# Reshaping a nanobody against a Nocardioides universal stress protein

The target is a universal stress protein from Nocardioides, or possibly one domain of it: MTVITGTDGSERAERAVTTAAGVALALGQPLVVVTVHREFGGETFGRLDEEQLMHPSEHAGAIANQSARRVVEEFPGLVAEGRAYAGKPAEGLLLAAADVDASLIVVGNRRVQGAGRVLGSIASEVTRQAPCDVYIAHTQE

The starting binder is a nanobody (VHH): QVQLVESGGGLVQAGGSLRLSCAASGFTVSSYNMYWYRQAPGKEREWVAAIWSDTGATEYADSVKGRFTISRDNAKNTVYLQMNSLKPEDTAVYYCYVLRRRAYWGQGTQVTVSA

This is the structural model for those sequences.
Amino acid sequence: MTVITGTDGSERAERAVTTAAGVALALGQPLVVVTVHREFGGETFGRLDEEQLMHPSEHAGAIANQSARRVVEEFPGLVAEGRAYAGKPAEGLLLAAADVDASLIVVGNRRVQGAGRVLGSIASEVTRQAPCDVYIAHTQE
Amino acid sequence: QVQLVESGGGLVQAGGSLRLSCAASGFTVSSYNMYWYRQAPGKEREWVAAIWSDTGATEYADSVKGRFTISRDNAKNTVYLQMNSLKPEDTAVYYCYVLRRRAYWGQGTQVTVSA
Repeated sequence: MTVITGTDGSERAERAVTTAAGVALALGQPLVVVTVHREFGGETFGRLDEEQLMHPSEHAGAIANQSARRVVEEFPGLVAEGRAYAGKPAEGLLLAAADVDASLIVVGNRRVQGAGRVLGSIASEVTRQAPCDVYIAHTQE
Repeated sequence: QVQLVESGGGLVQAGGSLRLSCAASGFTVSSYNMYWYRQAPGKEREWVAAIWSDTGATEYADSVKGRFTISRDNAKNTVYLQMNSLKPEDTAVYYCYVLRRRAYWGQGTQVTVSA
């Protein structure tokens, strides 16, 4: 059983990761921090050089791993790792959950601009399709 | 079936070195992130080192950075932890870990560092 959460490296996302870490530790379950990226790089005219070594998946993996490392140091006893997934954010989280047979997906309540929304589109989509429990982390003070 | 078998632990004087091995079966070590964790008596299990599946990039806990090196030998399906400049604080049972669809832990190998 494993807890899944997502990050894009922003302060808001990292607050949700901290919440997920606390929950995972309390459950005695591993945490997987996911960063979702798009594989499409667009058309690049004649540029297949050393810059191709910074593949979007490597960048996403670095963000996720940095987040996981932060929380394992902050939460003694926590087991955590980062992973990169390609696609749309909700799809990537759901794929990660299937890969590790997740028991819980933690998502932030990333607010779309405006006072009328409590739950963002990623959180809504995950809640609708998740094969497991979903925990909505409040990322506001 | 997935198995992780650690070896190479032992008693060593402070300042000494040890090399731990984690022989894996039932999966290919290069396909998954591989980890070393340790647990000292009376303490929580803590992360020590990681090696990432695709790139082979490595990361370390601050307490071991510069002294420990994680590596793998894909031909032997084995992950290593080279431990140099050992300190009494490094005394612990060391575990190899992988997460596939579930968590797999080795049985651990004892490392004891005398003053």

The site covers a helical face of the target from Ser57 to Glu73, a loop containing Pro76 and Gly77, a strand from Val79 to Arg83, and a helix end at Ala98 to Val100. The nanobody meets it with its framework and all three CDR loops. Numbering runs sequentially along each chain and follows no antibody scheme.

All structures and binding effects here are computed estimates that would need confirming by experiment. Each step makes one or more replacements in the incumbent, the best design so far.

## The CDR loops across strand and helix

The first step evaluates N33F+Y97H, which is predicted to hurt binding badly. In the starting binder, Asn33 hydrogen bonds to the target's Glu81 and the backbone of Gly82, while Tyr97 rests against the target's Val79. The variant has no reliable bound pose. Phenylalanine cannot make asparagine's hydrogen bonds, and histidine offers valine a smaller, more polar ring, so either could be responsible.

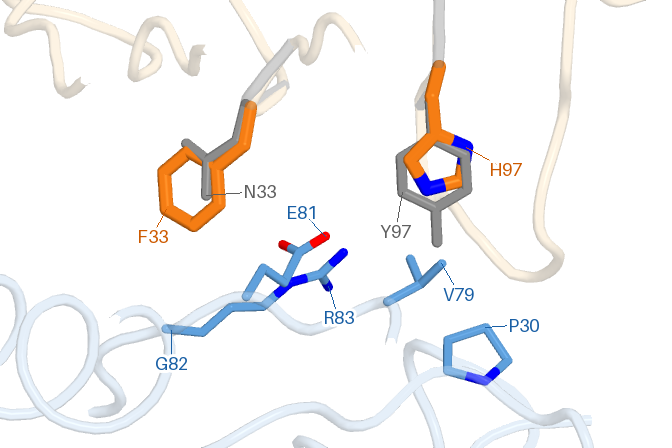
N33F+Y97H, overlaid on the earlier pose near the target's Val79, Glu81 and Gly82, with old side chains gray, new ones orange and target residues blue. The close-ups each come from a single predicted structure, whose polar contacts are dashed; the description keeps to bonds found in a majority of the models.

Relative to the incumbent, W52E makes the modelled interaction much weaker. The binder's Trp52, in CDR2, lies against Asn65 on the target's helix, and with glutamate there the complex cannot be placed with confidence. A broad ring can cover a helix surface in a way that a flexible, water-seeking acid probably cannot.

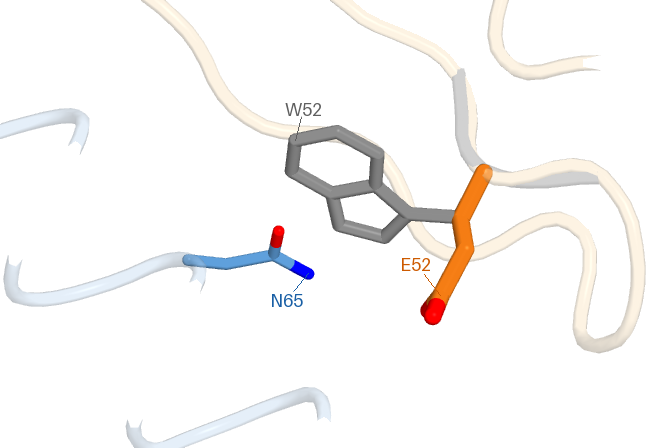
W52E, overlaid on the earlier pose beside the target's Asn65.

Introduce L99T+R101Q and what you get is a steep decline in predicted binding. In CDR3, Leu99 packs against the target's Glu81 and Val100 and makes a backbone hydrogen bond to Arg83, while the binder's Arg101 bonds to the backbone of the target's Ala98. No convincing pose remains. The pair gives up both hydrophobic bulk and a positive charge, and their effects cannot be separated.

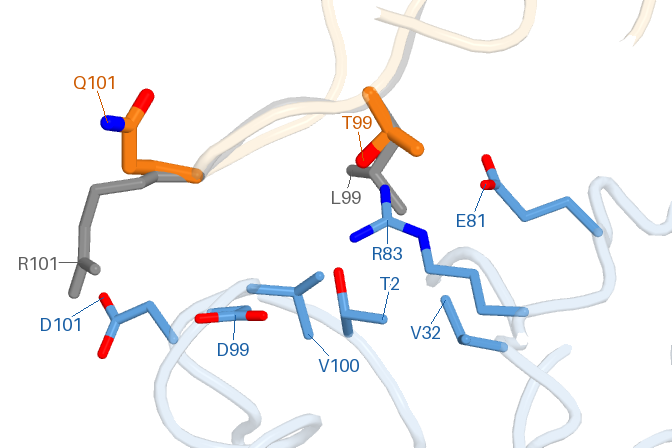
L99T+R101Q, overlaid on the earlier pose near the target's Glu81, Arg83, Asp99 and Val100.

If the binder takes on L99N alone, its engagement with the target will likely be severely impaired. Again the model finds no dependable placement. Asparagine is close to leucine in size and keeps the backbone group that bonds to the target's Arg83, so the likely problem is a polar amide where leucine's hydrocarbon met the target's Val100.

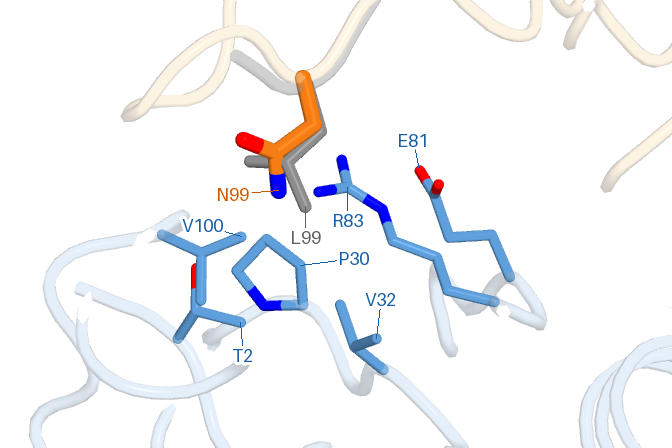
L99N, overlaid on the earlier pose near the target's Glu81, Arg83 and Val100.

Next to be evaluated is N33K+W52Y, which does great harm to computed binding. Lysine might seem a natural partner for the target's Glu81, but it is much longer than asparagine and may be unable to bond to Gly82 as well. Tyrosine keeps a ring available for the target's Asn65. With both changed and the pose uncertain, neither can be singled out, and the starting design remains the incumbent.

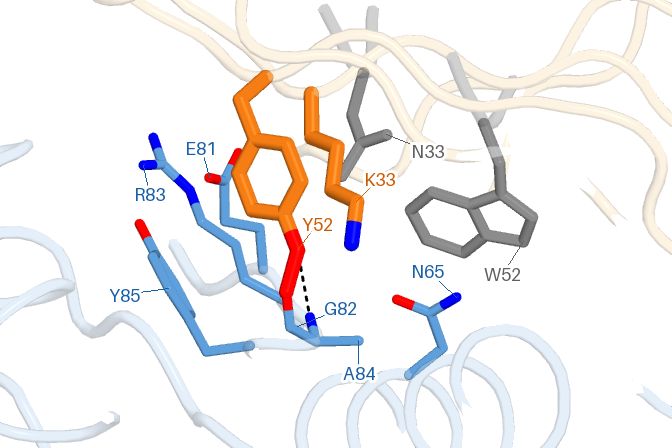
N33K+W52Y, with the target's Asn65, Glu81, Gly82 and Arg83.

## CDR2 beside the target's Glu58

Compared with the incumbent, T55Y makes the predicted interaction stronger. The binder's Thr55 packs only against the target's Glu58. Tyr55 keeps that contact and also reaches the target's His55, packing against it and forming a hydrogen bond. A longer side chain with a flat ring and a polar tip seems to suit this edge of the site. T55Y is carried forward.

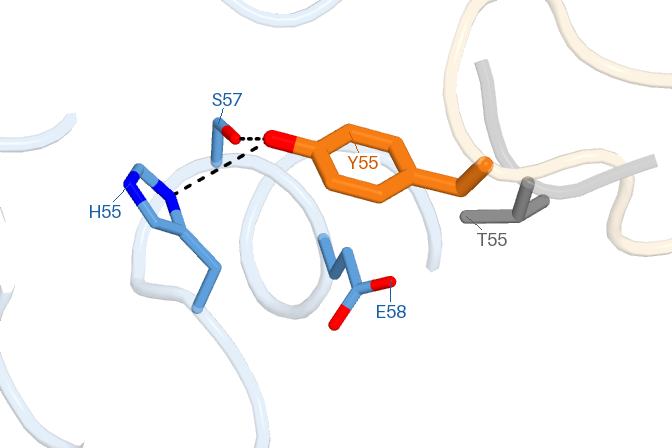
T55Y, with the target's His55, Ser57 and Glu58.

## Around the target's Arg69, Glu81 and Arg83

Bring in E59D+L99V and the result is a sharp drop in modelled binding. The binder's Glu59 packs against the target's Arg69 and forms a salt bridge with it, while Leu99 sits against the target's Glu81 and Val100. Each replacement keeps the chemistry but removes one carbon, and the variant has no trustworthy pose. Lost reach at either position could explain it.

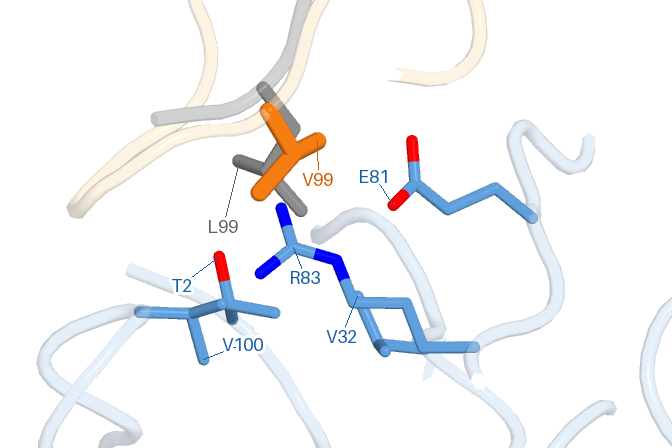
The L99V replacement, with the target's Glu81, Arg83 and Val100.

Should the binder take on Y55S+L99F, its engagement is expected to be greatly impaired. Serine removes the ring that has just reached the target's His55, and phenylalanine puts a larger, rigid group where leucine met the target's Glu81 and Val100. The binder no longer settles into a clear position. Crowding at binder position 99 is plausible, though the accompanying loss of Tyr55 leaves that open.

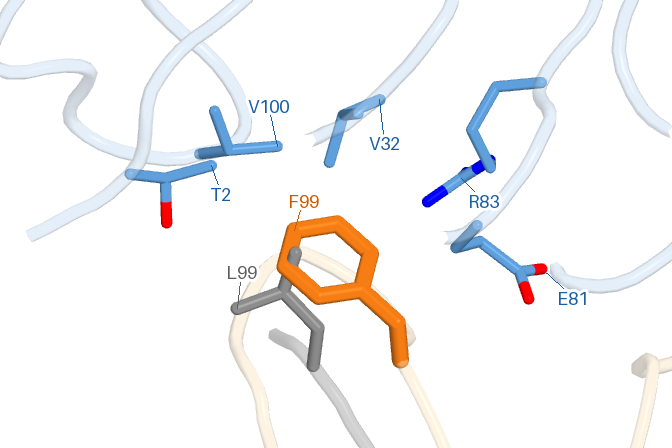
The L99F replacement, with the target's Val32, Glu81, Arg83 and Val100.

Evaluated by itself, L99G hurts predicted binding severely. Glycine has no side chain to lay against the target's Glu81 and Val100, and its flexibility may loosen the backbone that bonds to Arg83. No credible complex emerges. Together with L99N, this suggests that the position needs a substantial nonpolar side chain.

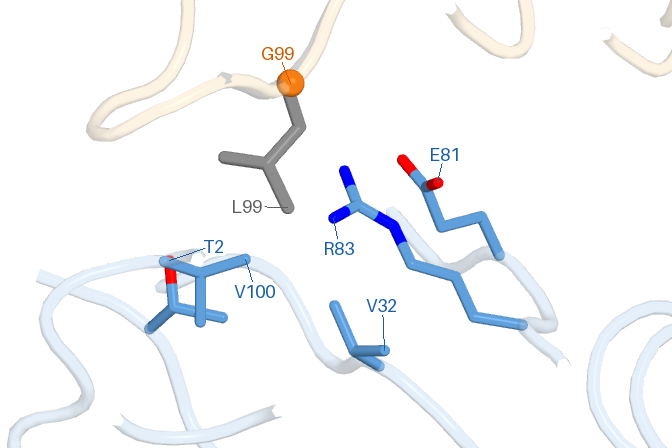
L99G, overlaid on the earlier pose near the target's Glu81, Arg83 and Val100.

Against the incumbent, N33L makes the computed interaction far weaker. Leucine roughly matches asparagine's size, but its side chain cannot hydrogen bond to the target's Glu81 or Gly82, and the pose becomes unreliable. Since this replacement stands alone, it is the clearest sign that the binder's small amide matters here. The T55Y design stays in place.

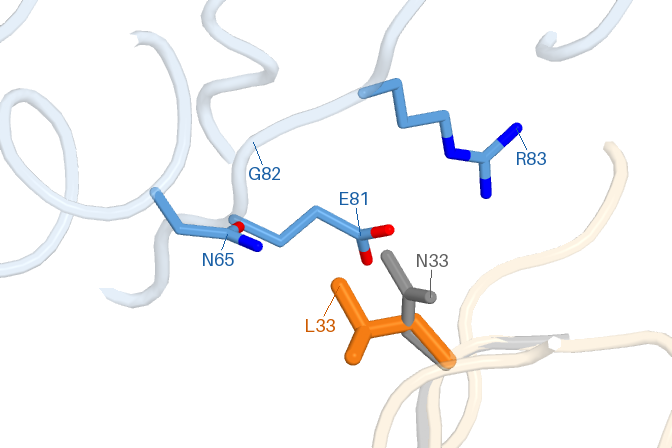
N33L, overlaid on the earlier pose near the target's Glu81, Gly82 and Arg83.

## Along CDR3

Introduce R100I+R101K and you get an improvement in predicted binding. In the incumbent, both binder arginines only graze the target, around its Asp99 and Val100. Ile100 stays just as peripheral, but Lys101 packs against the target's Asp99 and hydrogen bonds to the backbone of Ala98, as Arg101 did in the starting design.

Lysine's positive tip is a reasonable match for an acidic helix end with exposed carbonyls. Still, removing the neighbouring arginine may also contribute, so the credit belongs to the pair. Both are carried forward.

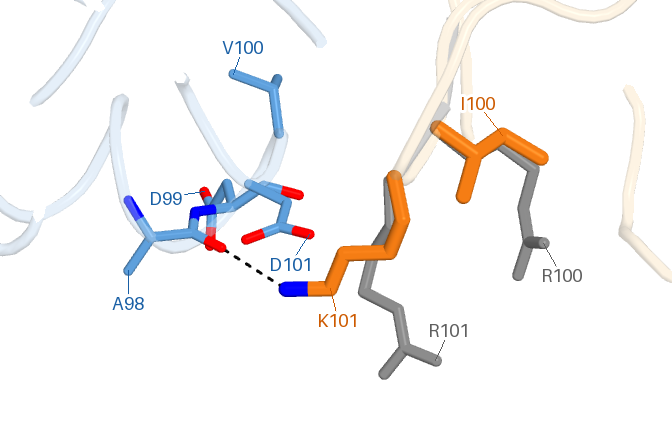
R100I+R101K, with the target's Ala98, Asp99, Val100 and Asp101.

If the binder takes on Y97L, its hold on the target will likely be badly impaired. Tyr97 packs against the target's Val79, and although leucine should be a good chemical partner for valine, the model cannot settle on a pose. Hydrophobicity alone appears insufficient, and tyrosine's length or flat shape may be what counts.

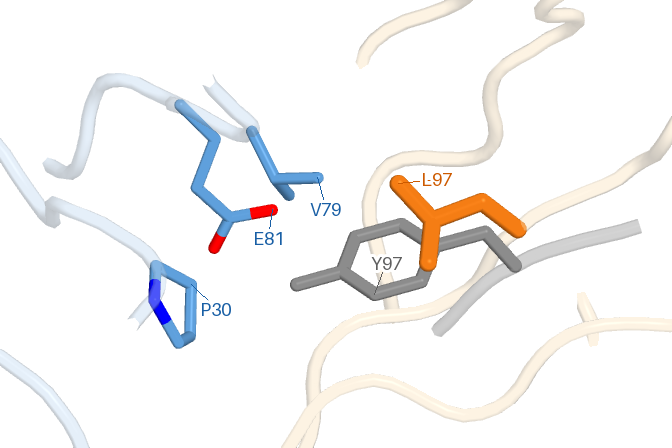
Y97L, with the target's Pro30, Val79 and Glu81.

Evaluation of A103V shows a large loss of predicted binding. The binder's Ala103 merely brushes the target's Pro30, whereas Val103 packs against it. Elsewhere, Tyr97 gains a hydrogen bond to the target's Glu81, and Glu59 stops packing against the target's Arg69. These contacts do not readily explain so large a decline, a reminder that a new contact need not mean a better design. Alanine stays.

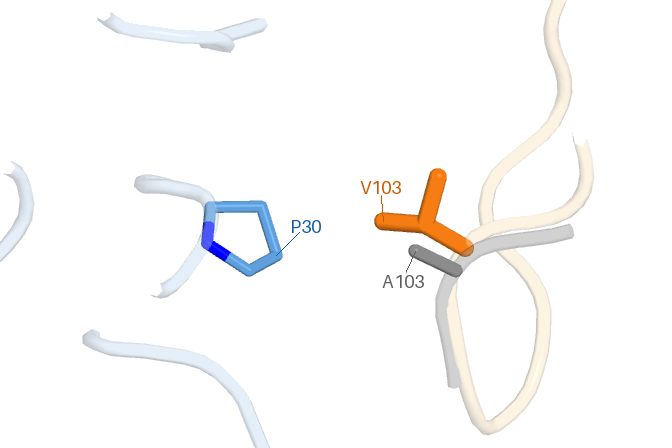
A103V, with the target's Pro30.

## The aromatic positions and the middle of CDR3

Relative to the incumbent, Y35T makes the modelled interaction stronger. In CDR1, Tyr35 packs against the target's Glu81, while Thr35 makes no lasting contact with the target. In the framework, the binder's Asp62 gains a salt bridge to the target's Arg69, although the binder's Lys65 also comes close to that like charge.

Removing the ring may let the nanobody settle more favorably across the site, but the contacts do not establish this. Y35T joins the incumbent.

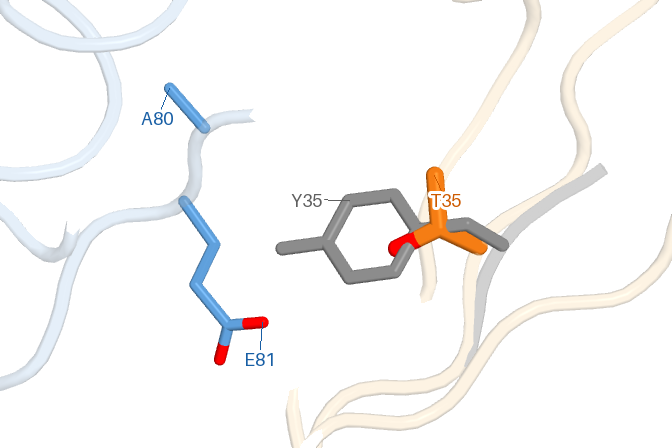
Y35T, with the target's Ala80 and Glu81.

Make the replacement I100L and there is no real shift in predicted binding. Like isoleucine, leucine at this binder position only skims the target's Asp99 and Val100. With so little contact, the branching of the side chain probably matters little. The incumbent keeps Ile100.

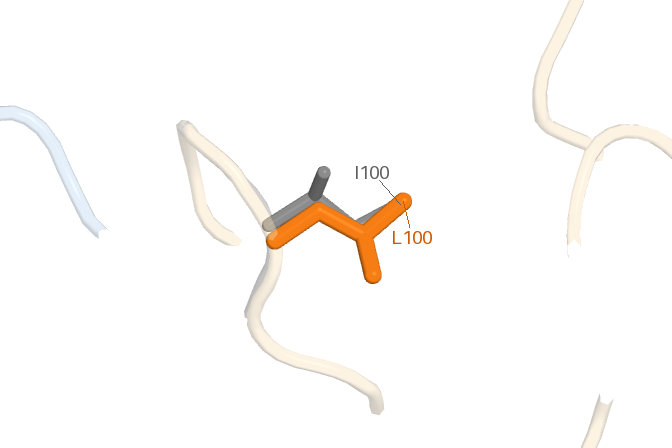
I100L, with no target residue close enough to be drawn.

If the binder takes on W52Y, its engagement will likely be preserved. Trp52 now covers the target's Gly61, Ala62 and Asn65. Tyr52 keeps only the Asn65 contact, while the binder's Lys101 gains a hydrogen bond to the backbone of the target's Asp99. A smaller aromatic ring thus seems adequate. This casts suspicion on the lysine in N33K+W52Y, although that pair was tried in a different background. Trp52 is retained.

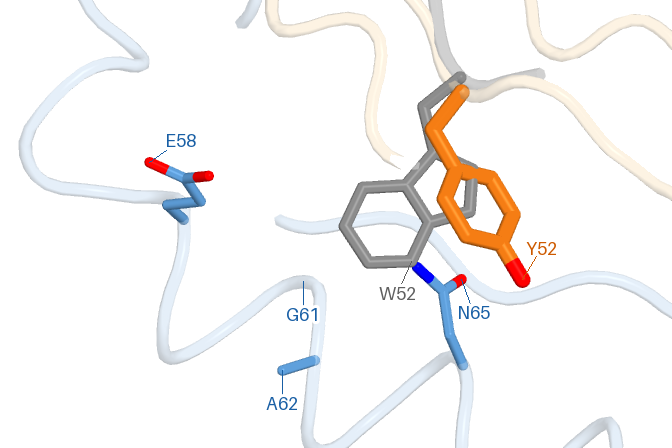
W52Y, with the target's Glu58, Gly61, Ala62 and Asn65.

Binding is then evaluated for Y97D, which is predicted to hurt it severely. The ring that lay against the target's Val79 gives way to a short acid, and no well-defined pose results. Aspartate is a poor partner for valine and may be repelled by the target's nearby Glu81. As with leucine, the loss of the ring itself could be enough.

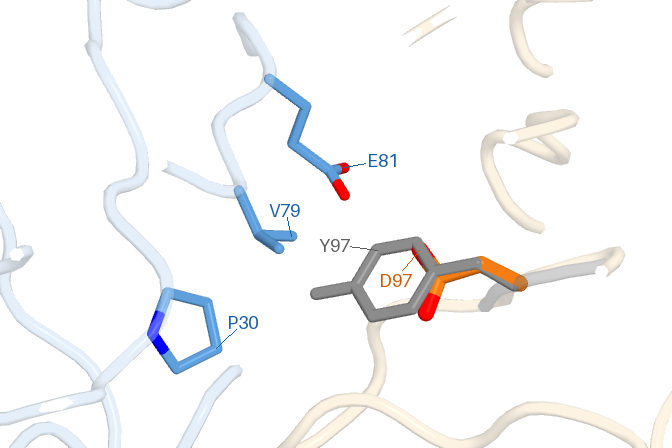
Y97D, overlaid on the earlier pose near the target's Pro30, Val79 and Glu81.

Compared with the incumbent, Y55H leaves the computed interaction about as strong as before. By now the binder's Tyr55 packs against the target's Glu58 without its earlier contact to the target's His55. Histidine keeps that packing and adds hydrogen bonds to the target's Ser57 and Glu58. The bonds bring no clear gain, which suggests that either polar ring can serve. Tyr55 stays.

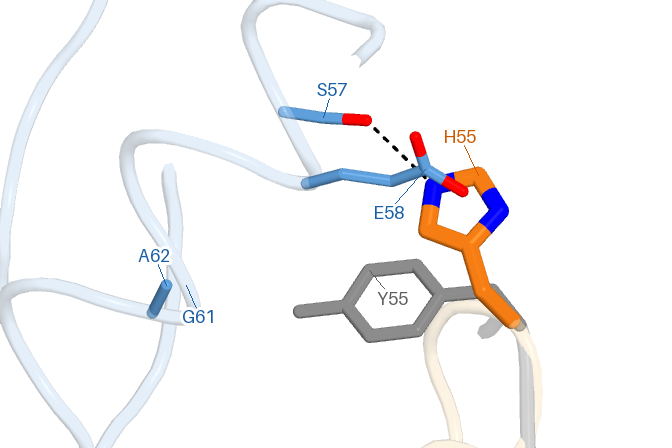
Y55H, with the target's Ser57, Glu58, Gly61 and Ala62.

## The whole interface

The best design carries Y35T+T55Y+R100I+R101K. Its interface is modelled with confidence, and it is predicted to bind far better than the starting nanobody.

Its sequence is: QVQLVESGGGLVQAGGSLRLSCAASGFTVSSYNMTWYRQAPGKEREWVAAIWSDYGATEYADSVKGRFTISRDNAKNTVYLQMNSLKPEDTAVYYCYVLIKRAYWGQGTQVTVSA

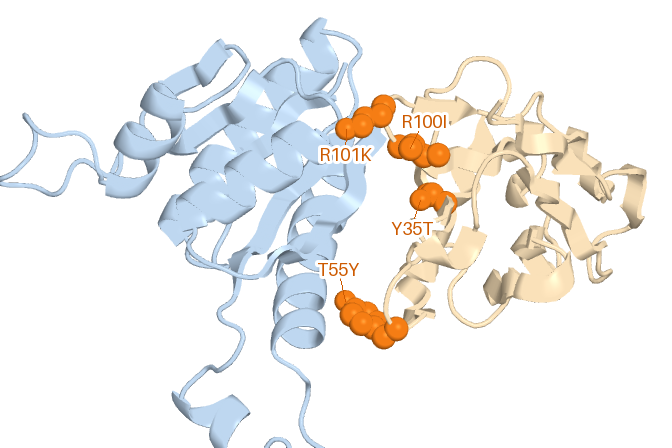
The whole final complex, with the target pale blue, the binder pale orange and the side chains that differ from the start as orange spheres.

Along the target's strand, the predictions favor keeping three binder residues: Asn33 for its hydrogen bonds to Glu81 and Gly82, Tyr97 for its ring against Val79, and Leu99 for its nonpolar fit against Glu81 and Val100. Every variant that changes one of them fares far worse, though several also carry a second replacement.

On the target's helical face, they favor tryptophan or tyrosine at binder position 52, over Asn65, and tyrosine or histidine at 55, beside Glu58. The binder's Glu59 and Asp62 both form salt bridges with the target's Arg69, though neither is tested alone. Near the target's Ala98 and Asp99, the favored pairing is binder Lys101 with isoleucine or leucine at 100. The framework adds contacts that no step probes: Tyr37 and Trp105 on the target's Val79, Trp47 on Arg69 and Val72, and Glu44 on Pro76 and Gly77.

The predictions argue against an acid at binder positions 52 or 97, leucine at 33 or 97, and asparagine or glycine at 99. They also discourage adding bulk simply to make contact: threonine is favored over tyrosine at 35, and alanine over valine at 103, even though the larger residue touches more of the target in both cases.